Substitutions in a minibinder against the Spo0A C-terminal domain

The starting design is a helical minibinder of 70 residues that lays its first two helices against a largely helical face of its target, a bacterial protein containing the C-terminal domain of sporulation initiation factor Spo0A. All structures and binding effects here are computed, not measured, and may be mistaken.

Target sequence: MRFLHACDKLGKKGRNNKEATMIIVKDRKNIELEWQVTEILHEFGVPAHLKGYGYIREAIMMLVEDMEIAHSITKVLYYDIAKKHGTTVSKVERSIRNAVEVSWARGNIEAFEKYFGYSIAGGRRKPCNSEYMVQIADRIRLNSMAC

Starting design: SPTAEELRFIRQAVKMIRMFKELGEREFILRIIRSLSPEDRRVLLELARREGLERVYREFLREVEEEEAQ

Predicted complex (target, then binder):
Amino acid sequence: MRFLHACDKLGKKGRNNKEATMIIVKDRKNIELEWQVTEILHEFGVPAHLKGYGYIREAIMMLVEDMEIAHSITKVLYYDIAKKHGTTVSKVERSIRNAVEVSWARGNIEAFEKYFGYSIAGGRRKPCNSEYMVQIADRIRLNSMAC
Amino acid sequence: SPTAEELRFIRQAVKMIRMFKELGEREFILRIIRSLSPEDRRVLLELARREGLERVYREFLREVEEEEAQ
């Protein structure tokens, strides 16, 4: 059995070991980001069984990586997600909207105030999809700077 | 022994495993464990034991170790 050969994809060369290390480091950073987003969506009461749950998580992760996408939510964000999942922009948007609606109806008011501020949660109507996702992404970006 | 930064991630990993277990996100738990050195996996086992997650963690740890032995 060549376990180390399978785990060390190329096994021999310093450059290959460096590439493997970079892949592991990048994957760990993606794990941490995905966890941060998941923890927030859990706090917001987004049910994990909804299709919109996965789409929102992916959308927020993309926004954290590149906030410029916020200017082109439909043309870039929803399009990329729809393409990846073999569906349409309209279905992605609707699925996300449904998840946001459930979240707002069931969510912990303290969690929303923490991420959106008192004026949004304490007296405002439900956020639109972009506001919901961008605010969460922005808060994650600020929190990574604080650490 | 782990650095302070590694300990921070390992403590977070205990919380991640609890949440992802509750949500049924099995593959995510496996990804967490794969990202850890053998030394860090042992530290995580000790913390999981203290948090009442030892059985859950050992199950996934065994799966990763068997995968890596293939």

The target's Trp35 lies at the center of the site, surrounded by binder residues Gln12, Met16 and Phe20 from helix 1 and Phe28 from helix 2. Nearby, the binder's Phe9 rests against target Arg28 and Glu32, its Met19 meets Thr38 and Glu39, and helix 2 covers target Ile31. Salt bridges border this patch, joining binder Arg8 to target Glu32, binder Glu25 to target Arg57, and binder Arg31 to target Asp27 and Glu34. Each mutant is made from the running best, initially this design, and compared with it.

The first mutant, F9Y+E65N, is predicted to be harmless but no improvement, and is not kept. Tyr9 lies against target Arg28 and Glu32 as phenylalanine does, and position 65, in helix 4, has no lasting contact with either side chain. The binder shifts, and its Arg8 loses the salt bridge to target Glu32.

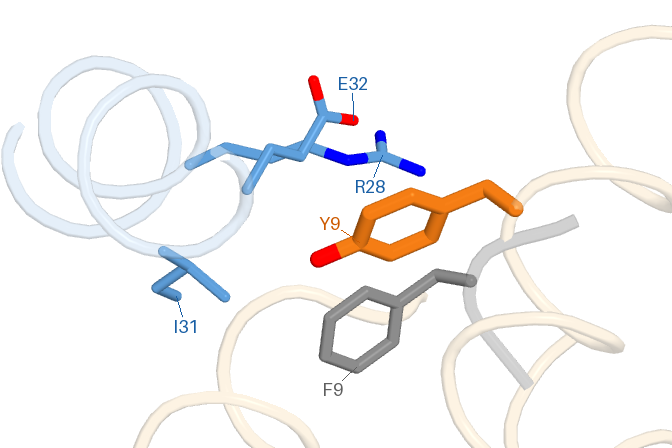
F9Y beside target Arg28, Ile31 and Glu32, with the old side chain gray, the new one orange and target residues blue. The close-ups each come from a single predicted structure, whose polar contacts are dashed; the description keeps to bonds found in a majority of the models.

D40E brings a predicted gain and becomes the running best. Asp40, in binder helix 3, has no steady partner, whereas Glu40 forms a salt bridge with target Arg28. The charge is unchanged, so the extra methylene probably supplies the reach that the carboxylate needs.

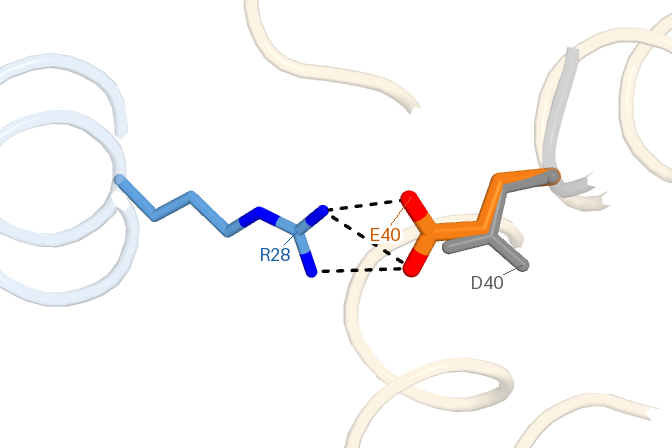
D40E with target Arg28, the old binder overlaid on the new pose.

E6A+E25R is predicted to destabilize the complex severely. In the running best, Glu6 of helix 1 only grazes target Arg28, while Glu25, in the loop after that helix, pairs with target Arg57. The mutant cannot be placed reliably on the target. An arginine facing Arg57 would turn attraction into repulsion, though the loss of Glu6 may also matter.

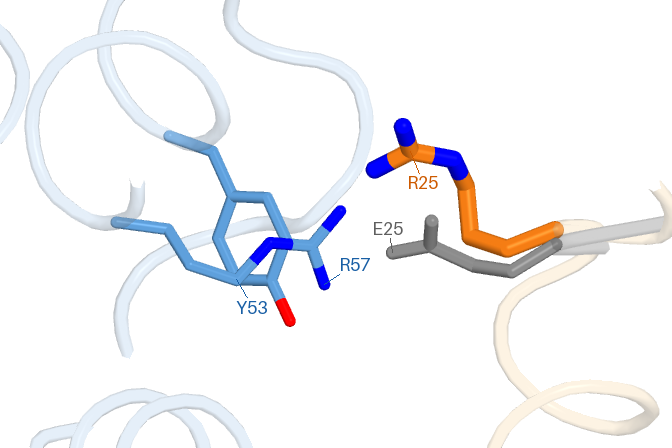
E25R overlaid on the earlier pose, with target Tyr53 and Arg57.

F9Y+Q12R is predicted to be helpful, and both substitutions are carried forward. The ring at binder position 9 keeps target Arg28 and Glu32 and trades Ile31 for Trp35. Arg12 lies on Trp35 as glutamine did, and its charged tip adds a salt bridge to target Glu39. Elsewhere, binder Ala13, Met16 and Leu23 gain contact with target Trp35, Glu39 and Ala48, respectively, while binder Arg8, Lys15 and Met16 release Glu32, Trp35 and Ile31. The new bridge is a plausible contributor, but neither substitution is tested alone.

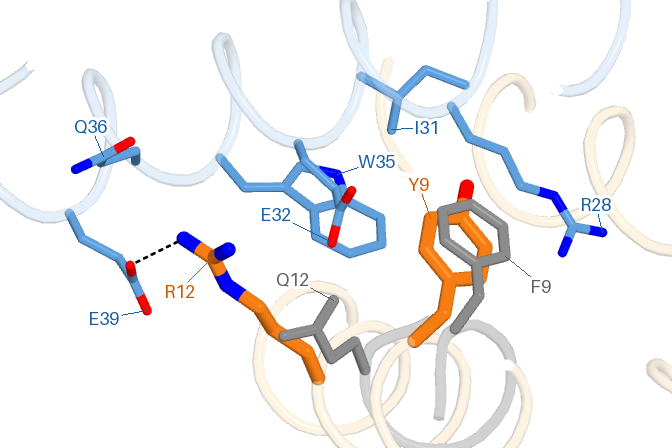
F9Y+Q12R with target Arg28, Ile31, Glu32, Trp35, Gln36 and Glu39.

A large predicted loss follows from R31N+L36Y. Beforehand, binder Arg31 bridges to target Glu34 and the loop residue Leu36 brushes target Arg28; afterward, no dependable binding arrangement emerges. Asparagine is short and neutral and cannot replace the salt bridge, and tyrosine may crowd the loop, but their effects cannot be separated.

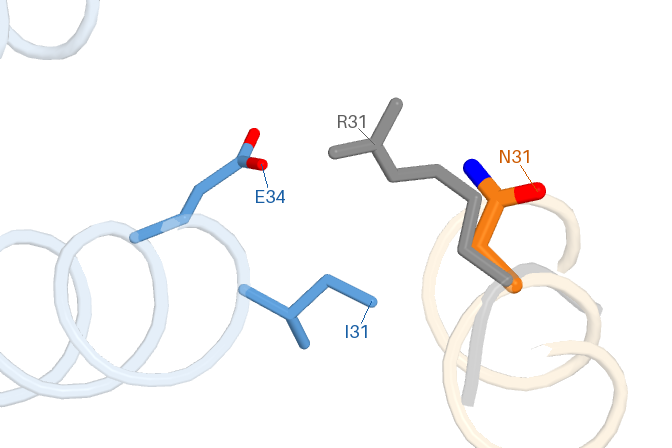
R31N with target Ile31 and Glu34.

F20Y is predicted to be harmful. Binder Phe20 sits against target Trp35 and Thr38, and tyrosine keeps Thr38 while forming a hydrogen bond to the Trp35 backbone. The binder moves, bringing its Met16 onto target Ile31 and its Met19 onto Trp35, but its Tyr9 and Ala13 leave Trp35 and its Arg12 parts from Glu39. Accommodating the hydroxyl appears to cost more than the hydrogen bond returns.

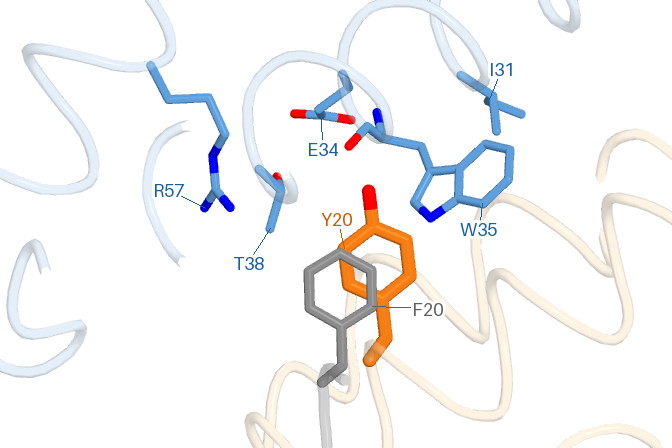
F20Y with target Ile31, Glu34, Trp35, Thr38 and Arg57.

For R31Y+E40Y, the predicted loss is large. The substitutions remove the charges that pair binder Arg31 with target Glu34 and binder Glu40 with target Arg28, and the mutant's position on the target is uncertain. Neutral aromatic rings seem a poor replacement for at least one of these charged side chains.

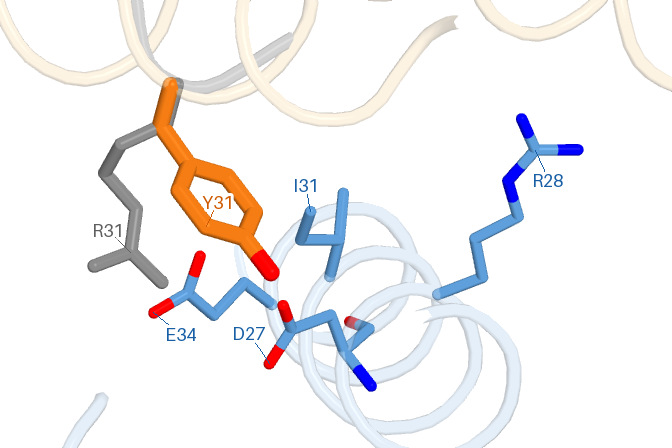
R31Y overlaid on the earlier pose, with target Asp27, Arg28, Ile31 and Glu34.

E25I+E40R is predicted to be very harmful. In the running best, binder Glu25 hydrogen-bonds to target Tyr53 as well as pairing with Arg57, and isoleucine can do neither. Arg40 would put a positive charge beside target Arg28, where glutamate offers a negative one. Either change could explain why the mutant has no reliable placement.

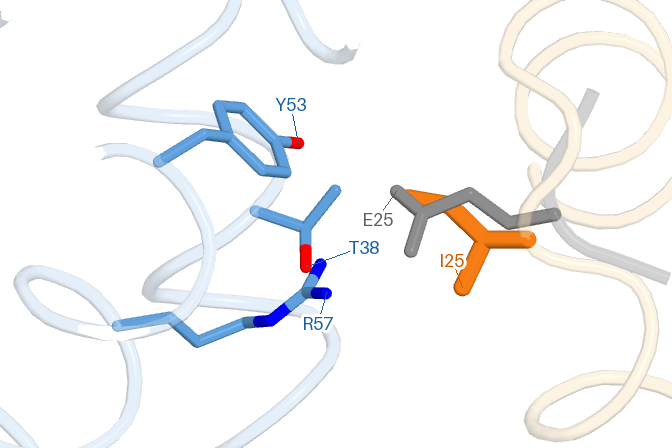
E25I overlaid on the earlier pose, with target Thr38, Tyr53 and Arg57.

Y9L+E40W is predicted to destabilize the complex greatly, and its contacts cannot be assigned with confidence. Binder Tyr9 spans target Arg28, Glu32 and Trp35, a surface that the smaller leucine may cover poorly. Tryptophan at position 40 adds bulk while giving up the salt bridge to target Arg28.

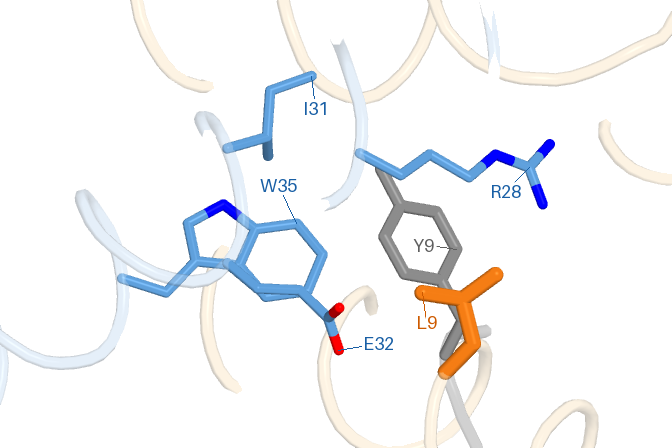
Y9L overlaid on the earlier pose, with target Arg28, Ile31, Glu32 and Trp35.

A13V alone produces a large predicted loss. Ala13, in binder helix 1, fits against target Trp35, yet the larger valine holds no steady contact. The binder shifts, separating its Tyr9 from Trp35 and its Arg12 and Met16 from Glu39, and new contacts such as binder Leu23 with target His42 do not compensate. There is probably room for a methyl group beside the indole ring, but not for a branched side chain.

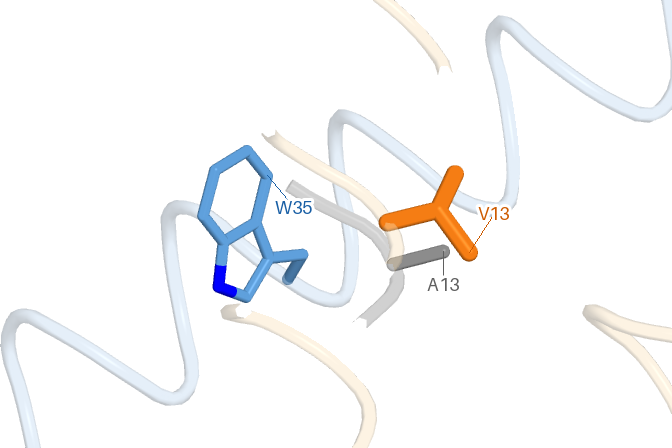
A13V with target Trp35.

E25D is predicted to be strongly harmful. Aspartate retains the hydrogen bond to target Tyr53 and the salt bridge to Arg57, and also rests against Tyr53. However, the binder changes position: its Arg12 loses target Glu39, its Phe20 and Leu23 leave Trp35 and Ala48, and its Arg31 approaches the like-charged Arg57. The shorter side chain may keep its partners only by pulling the rest of the interface out of register.

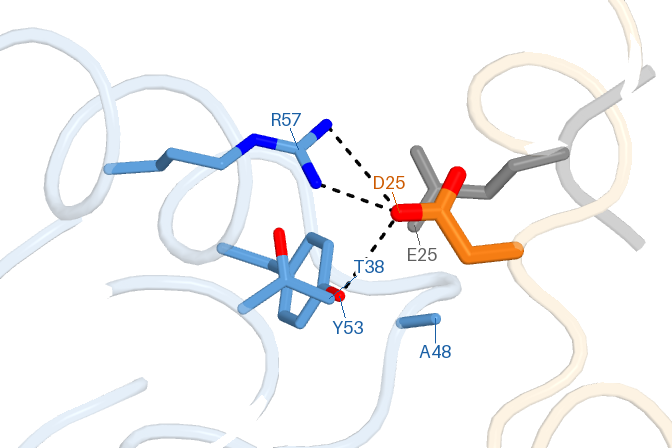
E25D with target Thr38, Ala48, Tyr53 and Arg57.

With Y9A+M19R comes another large predicted loss, and no trustworthy bound structure. Alanine removes the ring that covers target Arg28, Glu32 and Trp35. Binder Met19 lies against target Glu39 and His42, and although arginine could in principle pair with Glu39, any such benefit fails to rescue this mutant.

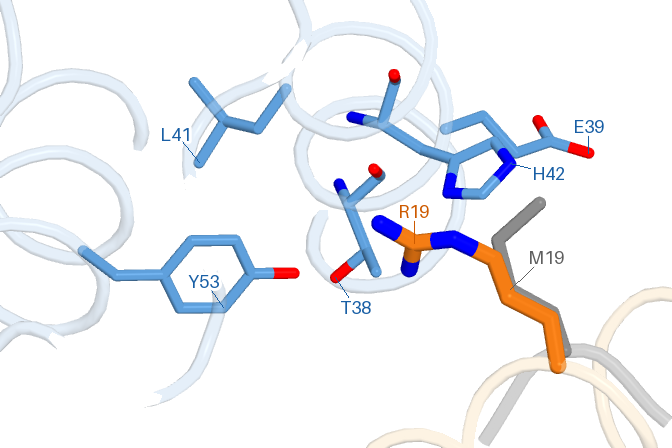
M19R overlaid on the earlier pose, with target Thr38, Glu39, Leu41, His42 and Tyr53.

Y9E+L36F is predicted to destabilize the complex markedly. Glutamate replaces the binder's aromatic contact with a negative charge near target Glu32, while phenylalanine enlarges a loop residue that hardly reaches target Arg28. Lost packing and charge repulsion are reasonable suspects, but the mutant's placement is too uncertain to confirm either.

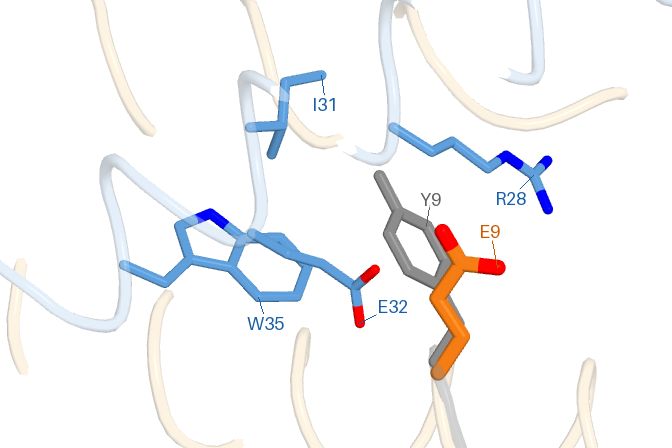
Y9E overlaid on the earlier pose, with target Arg28, Ile31, Glu32 and Trp35.

R12Y is predicted to stabilize the complex and joins the running best. Tyr12 stays on target Trp35 and replaces arginine's salt bridge to Glu39 with a hydrogen bond and packing against the same residue. Binder Arg8 also recovers its bridge to target Glu32. A flat ring with a polar tip seems well suited to this junction of an indole and a carboxylate, and a positive charge appears unnecessary here.

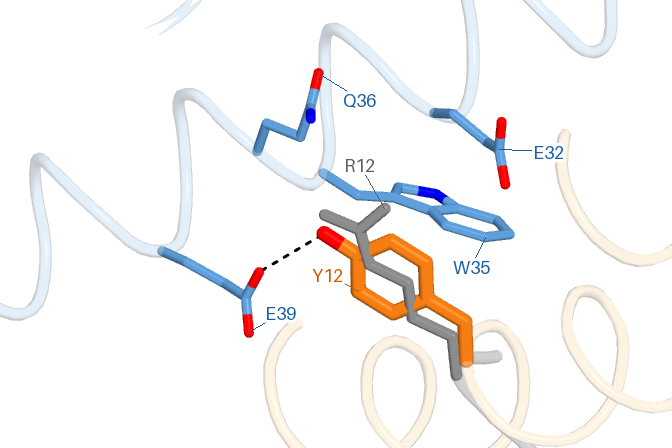
R12Y with target Glu32, Trp35, Gln36 and Glu39.

E25V+Q70I gives a large predicted loss, with no well-defined binding mode. Valine cannot maintain the salt bridge from binder position 25 to target Arg57. Gln70 is the binder's last residue and has no lasting target contact, so E25V is the likelier cause, although it is not isolated.

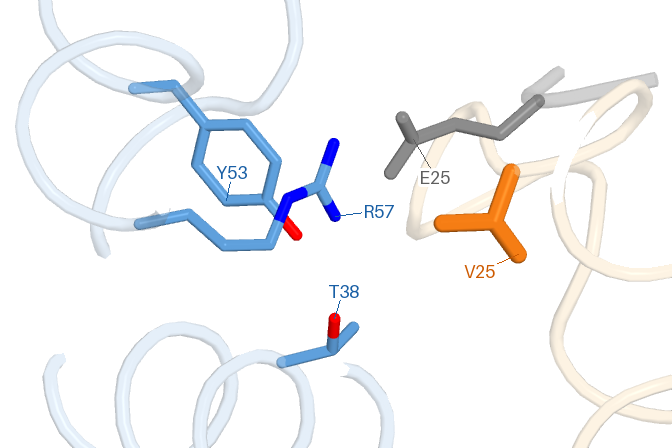
E25V overlaid on the earlier pose, with target Thr38, Tyr53 and Arg57.

A13I+E25D is predicted to be highly harmful, and the mutant finds no convincing seat on the target. Isoleucine puts still more bulk than valine where binder Ala13 meets target Trp35, and aspartate shortens the acid that reaches target Arg57. The result agrees with the single substitutions at both positions.

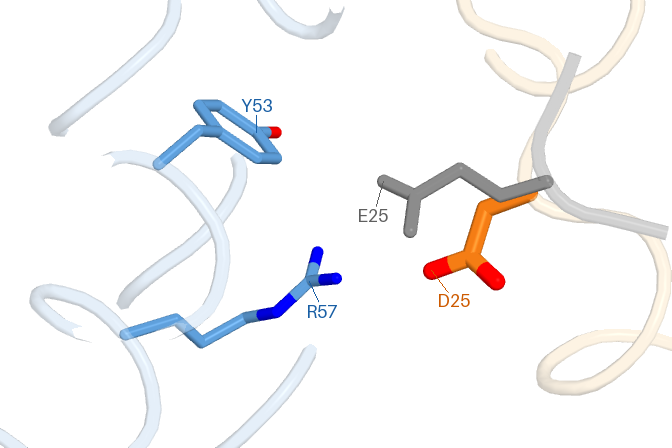
E25D overlaid on the earlier pose, with target Tyr53 and Arg57.

The predicted loss for E25M+I32V is also large. Methionine has the length of binder Glu25 but lacks the charge to pair with target Arg57, and valine trims Ile32 of helix 2, which now touches target Trp35. Without a reliable model of the mutant complex, both remain possible causes.

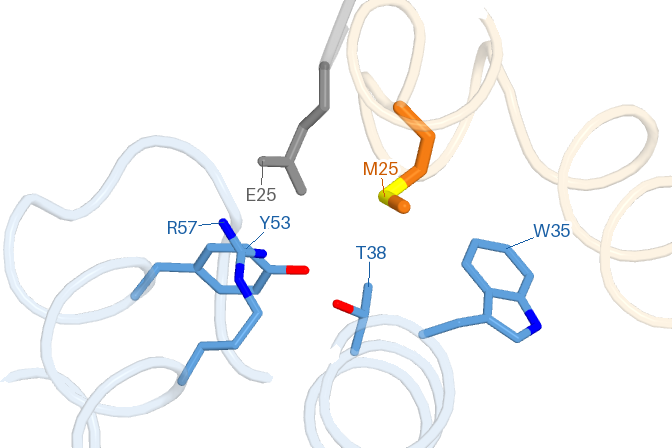
E25M with target Trp35, Thr38, Tyr53 and Arg57.

M19L+R31K yields a predicted gain, and both substitutions are kept. Binder Leu19 lies against target Glu39 and His42 as methionine did, and Lys31 preserves the salt bridge to target Glu34. Binder Glu25 additionally settles against target Tyr53. Each substitution conserves its side chain's character, and the contacts change too little to show which one helps or why.

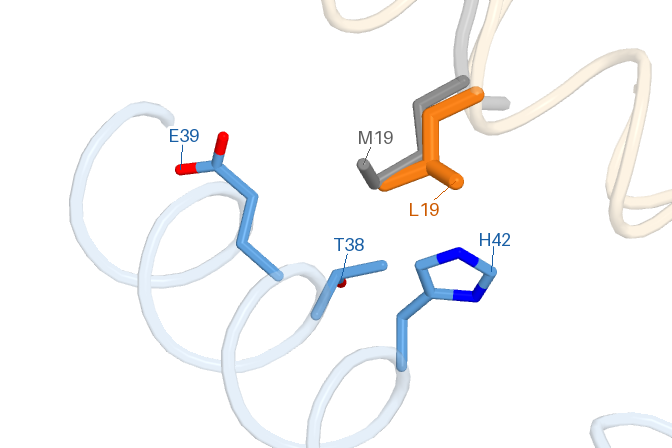
M19L with target Thr38, Glu39 and His42.

E6R is predicted to destabilize the complex sharply. Neither glutamate nor arginine at binder position 6 holds a steady target contact. The binder shifts and its Glu5 moves away from target Glu32, which should if anything relieve repulsion. The contacts do not explain this result.

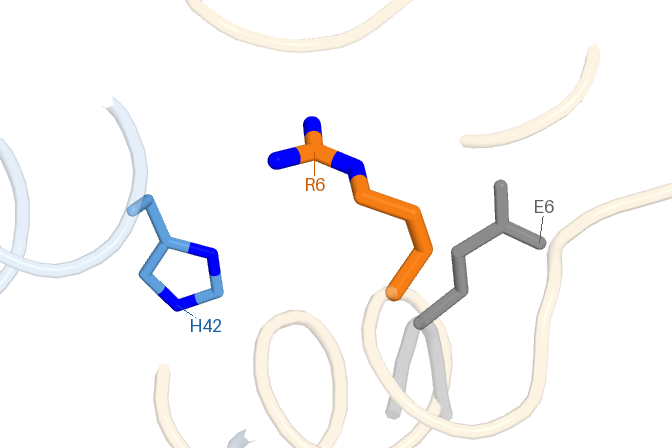
E6R with target His42, the old binder overlaid on the new pose.

The best design overall is the one reached with M19L+R31K, which differs from the start by F9Y+Q12Y+M19L+R31K+D40E. Its predicted gain over the starting design is large, and its interface is modelled with confidence.

Final design: SPTAEELRYIRYAVKMIRLFKELGEREFILKIIRSLSPEERRVLLELARREGLERVYREFLREVEEEEAQ

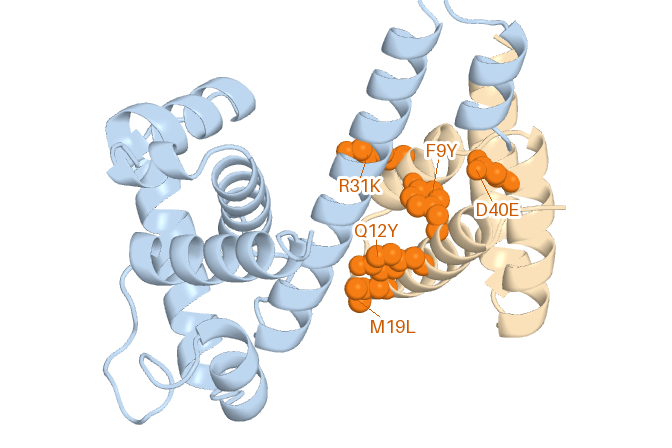
The final complex, with the target pale blue, the binder pale orange and side chains that differ from the start as orange spheres.

The predictions favor a binder that fits closely around target Trp35, using Tyr9, Tyr12, Ala13, Met16 and Phe20 from helix 1 and Ile32 from helix 2. Position 12 does best with tyrosine, which also hydrogen-bonds to target Glu39. Position 13 favors a small side chain, position 20 a ring without a hydroxyl, and position 19 accepts leucine or methionine against target Glu39 and His42. An aromatic ring appears preferable at position 9, although its nonaromatic replacements all come with a second substitution.

Around this center, the predictions favor complementary charges of suitable length: glutamate at binder position 25 for target Arg57 and Tyr53, glutamate at 40 for target Arg28, and lysine or arginine at 31 for target Glu34. Binder Arg8 and Lys15 add bridges to target Glu32 and Glu39 in the final model. The changes to avoid are shortening the acid at 25 or 40 to aspartate, adding bulk at 13 or a hydroxyl at 20, placing arginine at 6 and, on the evidence of paired substitutions, removing or reversing the charges at 25, 31 and 40.